Interviewer: A phenylalanine sits exposed on a strand of our target, an FxLYD domain-containing protein from Enterobacteriaceae.

The target sequence is: MNLKNIILSTVLSIASCHALAVGNSQIALSNLHVENTPSGTKAIVGYAENKSNSVVKNAYVKFNLLKDGVVIGQTIDTASNLEPGQKWKIQAFINTFNGSPDSFKVTEVKVVN

The starting antibody Fv is: VH: QVQLQQSGPRLVRPSQTLSLTCAISGDSITNDAYGWSWIRQSPSRGLEWLGRTEIYEGVRNYYAVSVKSRITVNPDTSRNQFTLQLNSVTPEDTALYYCARGLDGSGSASKIAYWGQGTLVTVSS VL: QSALTQPASVSGSPGQSITISCTGTSSDIGLLDFVSWYQQHPDKAPKVLLYDVSKRPSGVSSRFSGSKSGNTASLTISGLQAEDQADYHCSSLALLLTVVFGGGTKLTVL

Predicted complex (target, then binder):
Amino acid sequence: MNLKNIILSTVLSIASCHALAVGNSQIALSNLHVENTPSGTKAIVGYAENKSNSVVKNAYVKFNLLKDGVVIGQTIDTASNLEPGQKWKIQAFINTFNGSPDSFKVTEVKVVN
Amino acid sequence: QVQLQQSGPRLVRPSQTLSLTCAISGDSITNDAYGWSWIRQSPSRGLEWLGRTEIYEGVRNYYAVSVKSRITVNPDTSRNQFTLQLNSVTPEDTALYYCARGLDGSGSASKIAYWGQGTLVTVSS
Amino acid sequence: QSALTQPASVSGSPGQSITISCTGTSSDIGLLDFVSWYQQHPDKAPKVLLYDVSKRPSGVSSRFSGSKSGNTASLTISGLQAEDQADYHCSSLALLLTVVFGGGTKLTVL
Repeated sequence: MNLKNIILSTVLSIASCHALAVGNSQIALSNLHVENTPSGTKAIVGYAENKSNSVVKNAYVKFNLLKDGVVIGQTIDTASNLEPGQKWKIQAFINTFNGSPDSFKVTEVKVVN
Repeated sequence: QVQLQQSGPRLVRPSQTLSLTCAISGDSITNDAYGWSWIRQSPSRGLEWLGRTEIYEGVRNYYAVSVKSRITVNPDTSRNQFTLQLNSVTPEDTALYYCARGLDGSGSASKIAYWGQGTLVTVSS
Repeated sequence: QSALTQPASVSGSPGQSITISCTGTSSDIGLLDFVSWYQQHPDKAPKVLLYDVSKRPSGVSSRFSGSKSGNTASLTISGLQAEDQADYHCSSLALLLTVVFGGGTKLTVL
């Protein structure tokens, strides 16, 4: 399945299907999309997996938040002490000073040991 | 509009616990888009973020390394408030204490837009 | 003391531009691009001027701009005005999702 087919199945996910294009070979991202939180705010959710043979002491995923193609903010999620093969559930909250974003893009996936 | 109203003692003796409360109106402590922080300001150290609490699939707390061994920040969902407890205080903990709500999509409090009125706490014998 | 280092004071004349630096470690400021700048007038709580290094909230003058290179962020105030006389604070989201502040910079407009 290519990224464009994933985008076509979710209205807000067209930009989100680029999640695996910005990468770190040690961290695999999957199922990135926007959900409403229980309080009615929005977050980018999905999964990140340690694909390496070592403990990942710290990792982060950074996102640009866009409105009509313009970056209006950023968000992030992090995890610590991921054993080989462990996943973390990404939850990156969407709130900006400058309006409501209509899409997001992964800008960085990094391991910091 | 969110408003943050602080309460607590203004004089604390060395070795005791400093306890402050921040009451929230116009928003809910359970709003999972925000972190709820304690920050202090002193002439010698400037602004110093102490910690925050946030509620999303449970309580998550983050504390500054400098106070991590002595600090607790607790949300109280029934009273819509959050508290600071700082144990084993010394005169160096004398400061103007603020509670604050961040305005940030990441759940961090790095973008602090709403501040309480401030409480000057003196630690002395 | 402060995790981020700022100059203690800077000064400028009306109409000039000034720059305030903010430097820390890679884990405190270098790795993430979540730097904010605050203006604080006497007896007032700080007011956010910039977030995410260079973004301005609605209502903040375009005379305020920001940048970051490596472990150093900068606030530039162009077209300096008397009301810009205030304390300026930088902050950053650190790697463990804690927040660190600079020591503050007093700006005098002469």

How do they meet?

Designer: That residue, target Phe93, lies against VH Asp32 and VH Tyr56, while VL Phe34 covers target Gln74, Thr75 and Ile76. None of these antibodies has been made or assayed; structures and outcomes alike are predictions. Numbering is sequential along each chain, and residues without a VH or VL label are the target's.

Interviewer: Is the VH Gly105Glu variant a weaker or stronger partner for the target?

Designer: Weaker, the prediction says. The CDR-H3 glycine grazes Phe93; with glutamate, no reliable pose emerges. Either bulk or charge could be responsible.

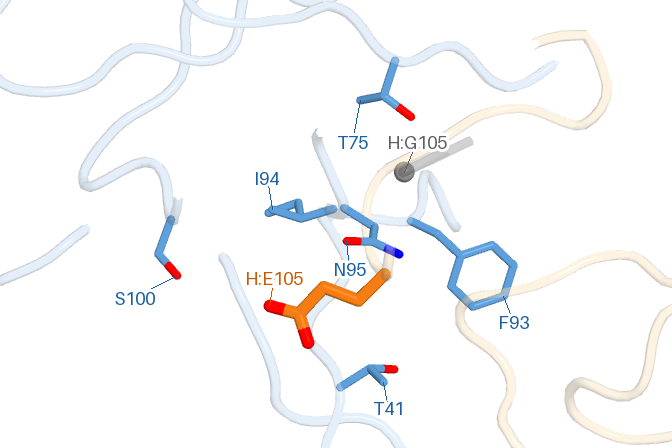
VH Gly105Glu, with the old residue gray, the new orange, and target residues including Phe93 and Asn95 blue. In every panel, a dashed line is a polar contact in that particular model; the discussion ignores those that don't recur across predictions.

Interviewer: Is binding diminished in the VL Leu32Gly variant?

Designer: No; predicted binding is enhanced, and this becomes the parent sequence. Leucine rests on Tyr60 and Ile76, whereas glycine only brushes Lys62 and Gln74. However, VL Leu31 now reaches Ile76, the VL Asp33 backbone hydrogen-bonds to Gln74, and VH Arg60 forms a salt bridge with Asp77. Glycine's flexibility may let CDR-L1 settle better.

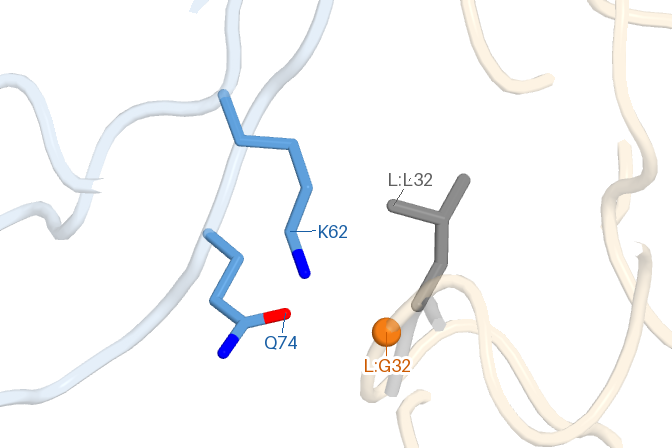
VL Leu32Gly beside target Lys62 and Gln74.

Interviewer: Is VL Leu31Tyr an upgrade?

Designer: No, a predicted downgrade. Both residues lie against Tyr60 and Ile76 and hydrogen-bond to Lys62 through their backbone, and VL Asp33 even adds a bond to Gln74. The contacts don't explain the loss.

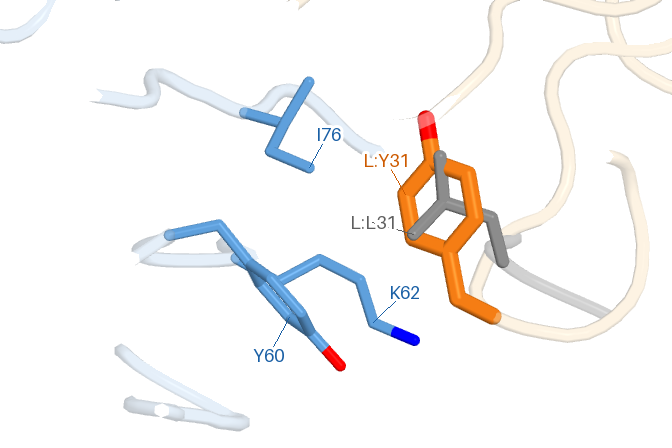
VL Leu31Tyr with target Tyr60, Lys62 and Ile76.

Interviewer: Does VH Gly105Asp leave binding unchanged?

Designer: No, computed binding drops sharply. Glycine's light touch on Phe93 gives way to an uncertain pose. Both acids fare poorly, suggesting this spot lacks room or disfavors negative charge.

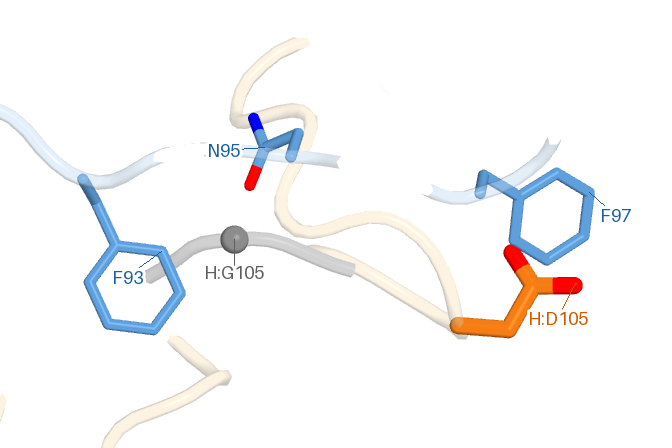
VH Gly105Asp near target Phe93, Asn95 and Phe97.

Interviewer: Is the VL Phe34Met variant a weaker or stronger partner?

Designer: Much weaker, as modelled. Methionine still covers Gln74, Thr75 and Ile76, but VL Asp33 stops packing against Gln74. A flat, rigid ring probably fits this strand better than a flexible chain.

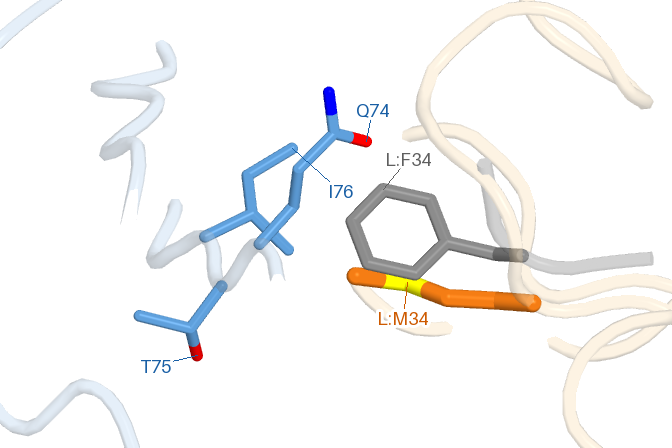
VL Phe34Met with target Gln74, Thr75 and Ile76.

Interviewer: Is binding diminished in the VL Lys55Thr variant?

Designer: Yes, diminished in the prediction. This CDR-L2 lysine hydrogen-bonds to the Ile72 backbone; threonine, presumably too short, merely skims Asn98. VL Leu31 also loses Ile76, and VL Asp33 its backbone bond to Gln74.

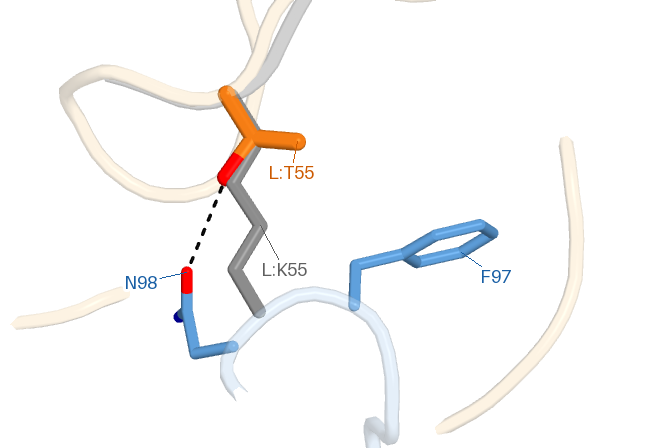
VL Lys55Thr near target Phe97 and Asn98.

Interviewer: Is VL Leu93Gly an upgrade?

Designer: No, a large predicted downgrade. The leucine hardly meets Ile76, yet glycine leaves no dependable pose. So slight a contact can't explain that; perhaps leucine supports the shape of CDR-L3.

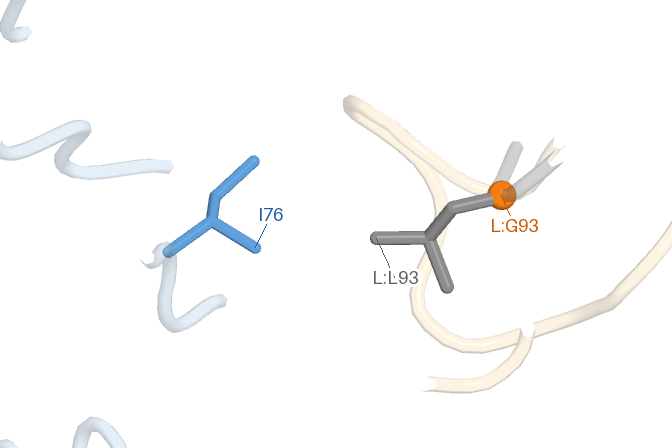
VL Leu93Gly beside target Ile76.

Interviewer: Does VH Asp32Leu leave binding unchanged?

Designer: Yes, predicted binding is essentially unchanged, and the parent sequence keeps aspartate. Leucine gives up hydrogen bonds to Thr37 and Ser39 but still leans on Thr37. Meanwhile VH Tyr56 gains a bond to Glu35 and VH Arg60 packs against Gln91, which may compensate.

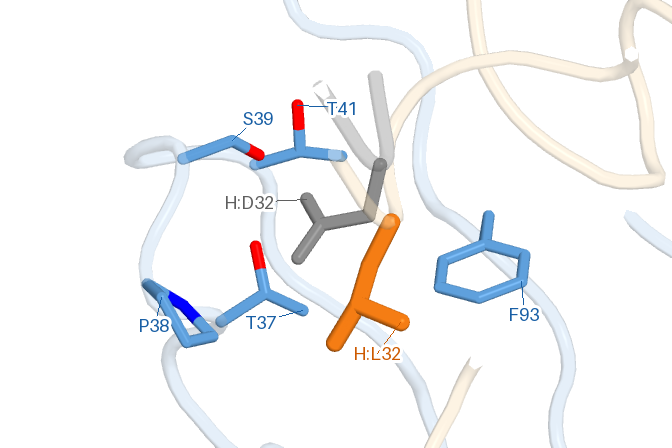
VH Asp32Leu with target Thr37, Pro38, Ser39, Thr41 and Phe93.

Interviewer: Is the VL Lys55Ala variant a weaker or stronger partner?

Designer: Weaker, it appears from the prediction. Alanine loses the Ile72 bond and finds no lasting contact. The pose shifts, separating VH Arg60 from Asp77 and VL Leu31 from Tyr60 and Lys62. As with threonine, lysine's long reach and amino group seem to be missed.

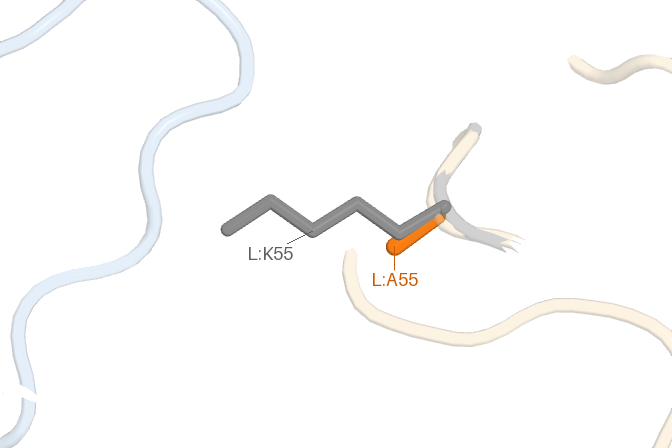
VL Lys55Ala, with no target residue close enough to draw.

Interviewer: Is binding diminished in the VL Gly32Pro variant?

Designer: Yes, modelled binding is greatly diminished. Glycine's faint contacts with Lys62 and Gln74 vanish, as do VL Leu31's packing against Ile76 and VL Asp33's backbone bond to Gln74. Proline, like leucine before it, may hinder a loop shape that glycine allows.

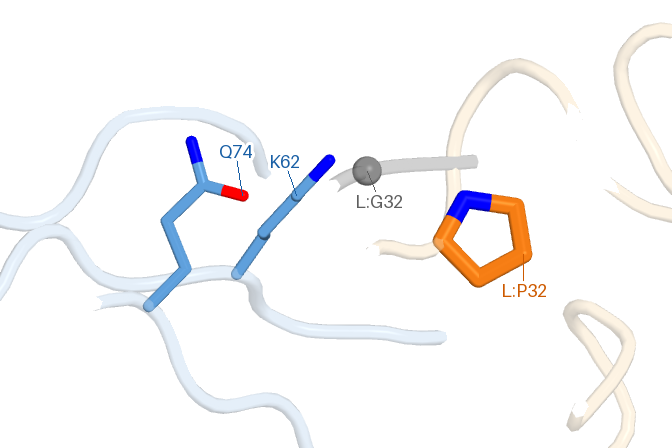
VL Gly32Pro near target Lys62 and Gln74.

Interviewer: Is VH Arg60Tyr an upgrade?

Designer: No, a steep computed downgrade. Arginine pairs with Asp77 and hydrogen-bonds to the Gln91 backbone, while the tyrosine variant has no convincing pose. A neutral ring probably cannot replace that long, positively charged donor.

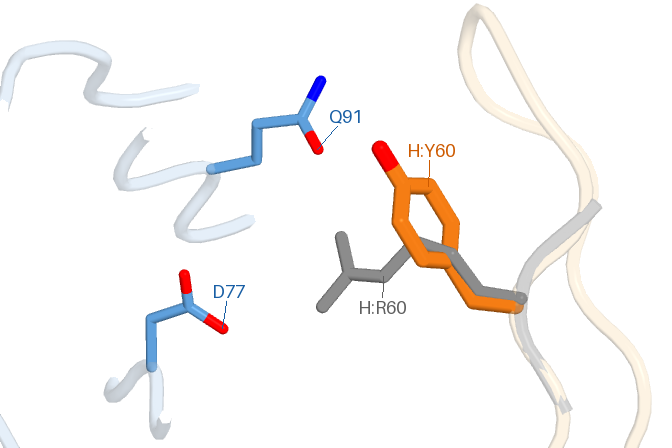
VH Arg60Tyr with target Asp77 and Gln91.

Interviewer: Does VL Phe34Val leave binding unchanged?

Designer: No, predicted binding falls a long way. Phenylalanine spans Gln74 through Ile76; with valine, the antibody can't be placed with confidence. Two nonaromatic replacements now suggest that hydrophobicity alone is insufficient here.

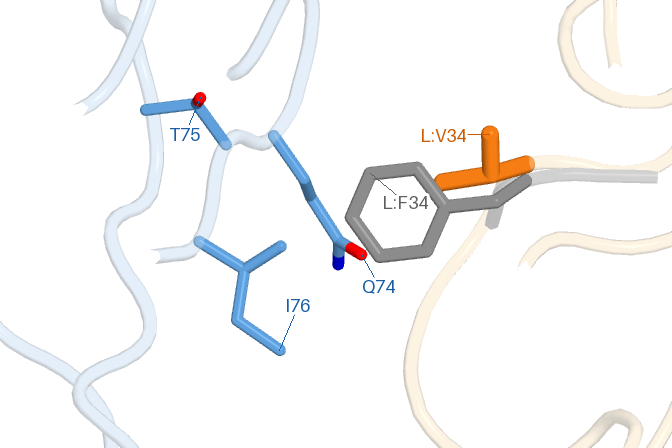
VL Phe34Val beside target Gln74, Thr75 and Ile76.

Interviewer: Is the VH Asp104Asn variant a weaker or stronger partner?

Designer: Stronger, by prediction, so it becomes the parent sequence. Aspartate lies against Asn95, asparagine against Phe93. VH Ser106 gains contact with Ala92 and a hydrogen bond to the Phe93 backbone, and VL Leu95 trades Tyr60 for Asn58. A neutral amide may sit more comfortably by the aromatic ring, outweighing the loss of VH Arg60's salt bridge with Asp77.

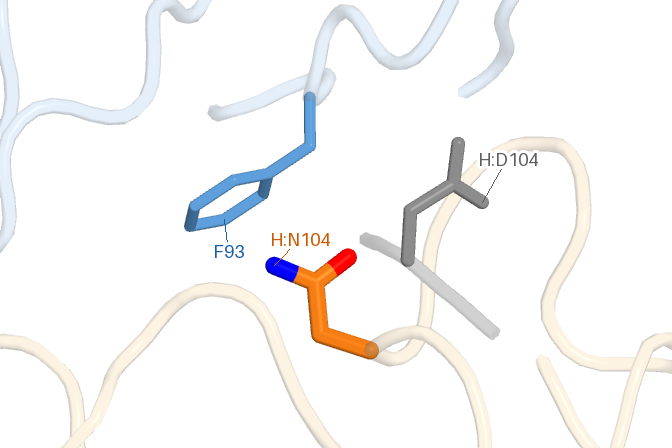
VH Asp104Asn beside target Phe93.

Interviewer: Is binding diminished in the VH Gly102Asn variant?

Designer: No, computed binding is about the same, and glycine stays. Neither residue holds a contact with the target. VH Glu57 comes near the similarly charged Glu35, with no evident net cost.

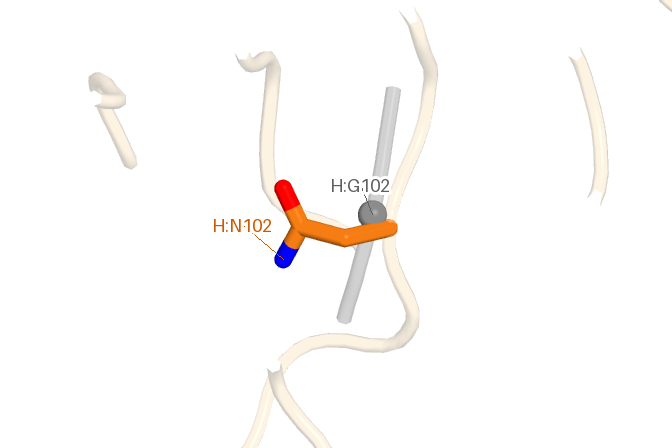
VH Gly102Asn, with no target residue near enough to show.

Interviewer: Is VH Glu54Tyr an upgrade?

Designer: Yes, a predicted upgrade, and the mutation joins the parent sequence. Glutamate has no stable target contact, whereas tyrosine reaches from CDR-H2 onto Phe93, plausibly helping bury its ring. The VH Ala33 backbone also gains a hydrogen bond to Thr41, and VL Asp33 gains one to Gln74.

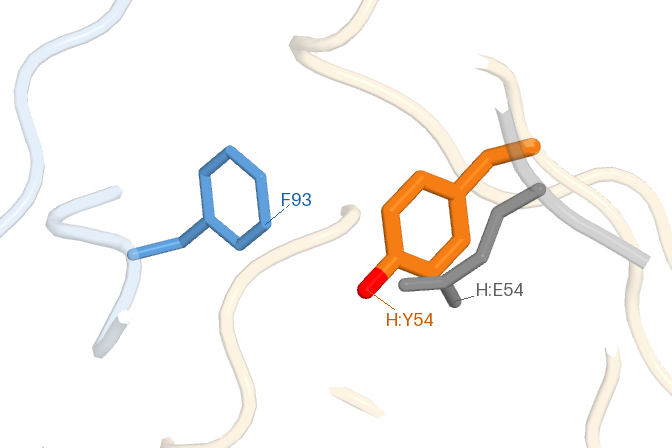
VH Glu54Tyr beside target Phe93.

Interviewer: Does VL Leu96Ile leave binding unchanged?

Designer: Yes, roughly unchanged as modelled, so leucine remains. Both isomers only graze Asn58, Thr78 and Ser80, so their branching probably matters little.

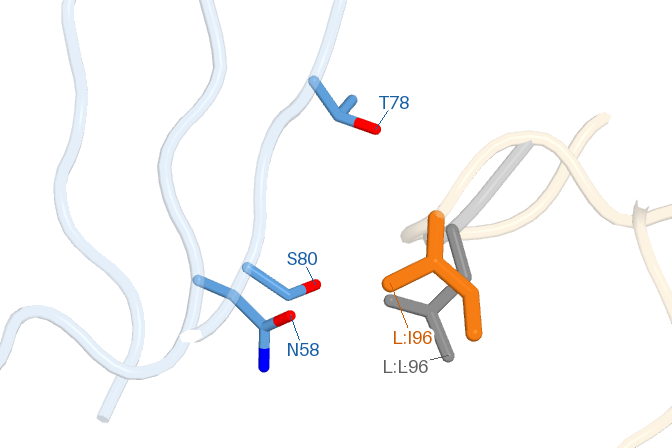
VL Leu96Ile near target Asn58, Thr78 and Ser80.

Interviewer: Which design is best overall?

Designer: The one combining VL Leu32Gly, VH Asp104Asn and VH Glu54Tyr. It is predicted to bind far better than the start, with a confidently modelled interface.

Its sequence is: VH: QVQLQQSGPRLVRPSQTLSLTCAISGDSITNDAYGWSWIRQSPSRGLEWLGRTYIYEGVRNYYAVSVKSRITVNPDTSRNQFTLQLNSVTPEDTALYYCARGLNGSGSASKIAYWGQGTLVTVSS VL: QSALTQPASVSGSPGQSITISCTGTSSDIGLGDFVSWYQQHPDKAPKVLLYDVSKRPSGVSSRFSGSKSGNTASLTISGLQAEDQADYHCSSLALLLTVVFGGGTKLTVL

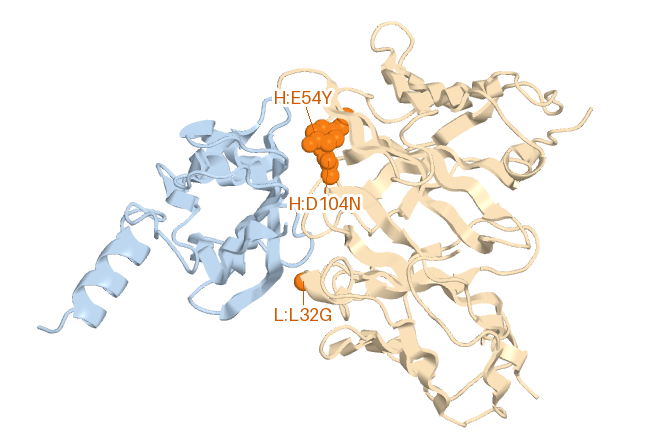
The whole final complex, with the target pale blue, the antibody pale orange and the mutated side chains as orange spheres.

Interviewer: What does this target want from a binder?

Designer: Around Phe93, the predictions favor aromatic and neutral side chains: VH Tyr54 and VH Asn104, alongside the original VH Tyr56. Along Gln74 to Ile76, they favor the ring of VL Phe34 and the aliphatic VL Leu31, with flexible VL Gly32 in the same loop. They also favor long, positive hydrogen-bond donors, VH Arg60 toward Gln91 and VL Lys55 toward the Ile72 backbone.

They disfavor acids in place of VH Gly105, proline at VL 32, tyrosine at VL 31 or VH 60, and trimming VL Phe34, VL Lys55 or VL Leu93. Even residues that scarcely meet the target can be costly to replace.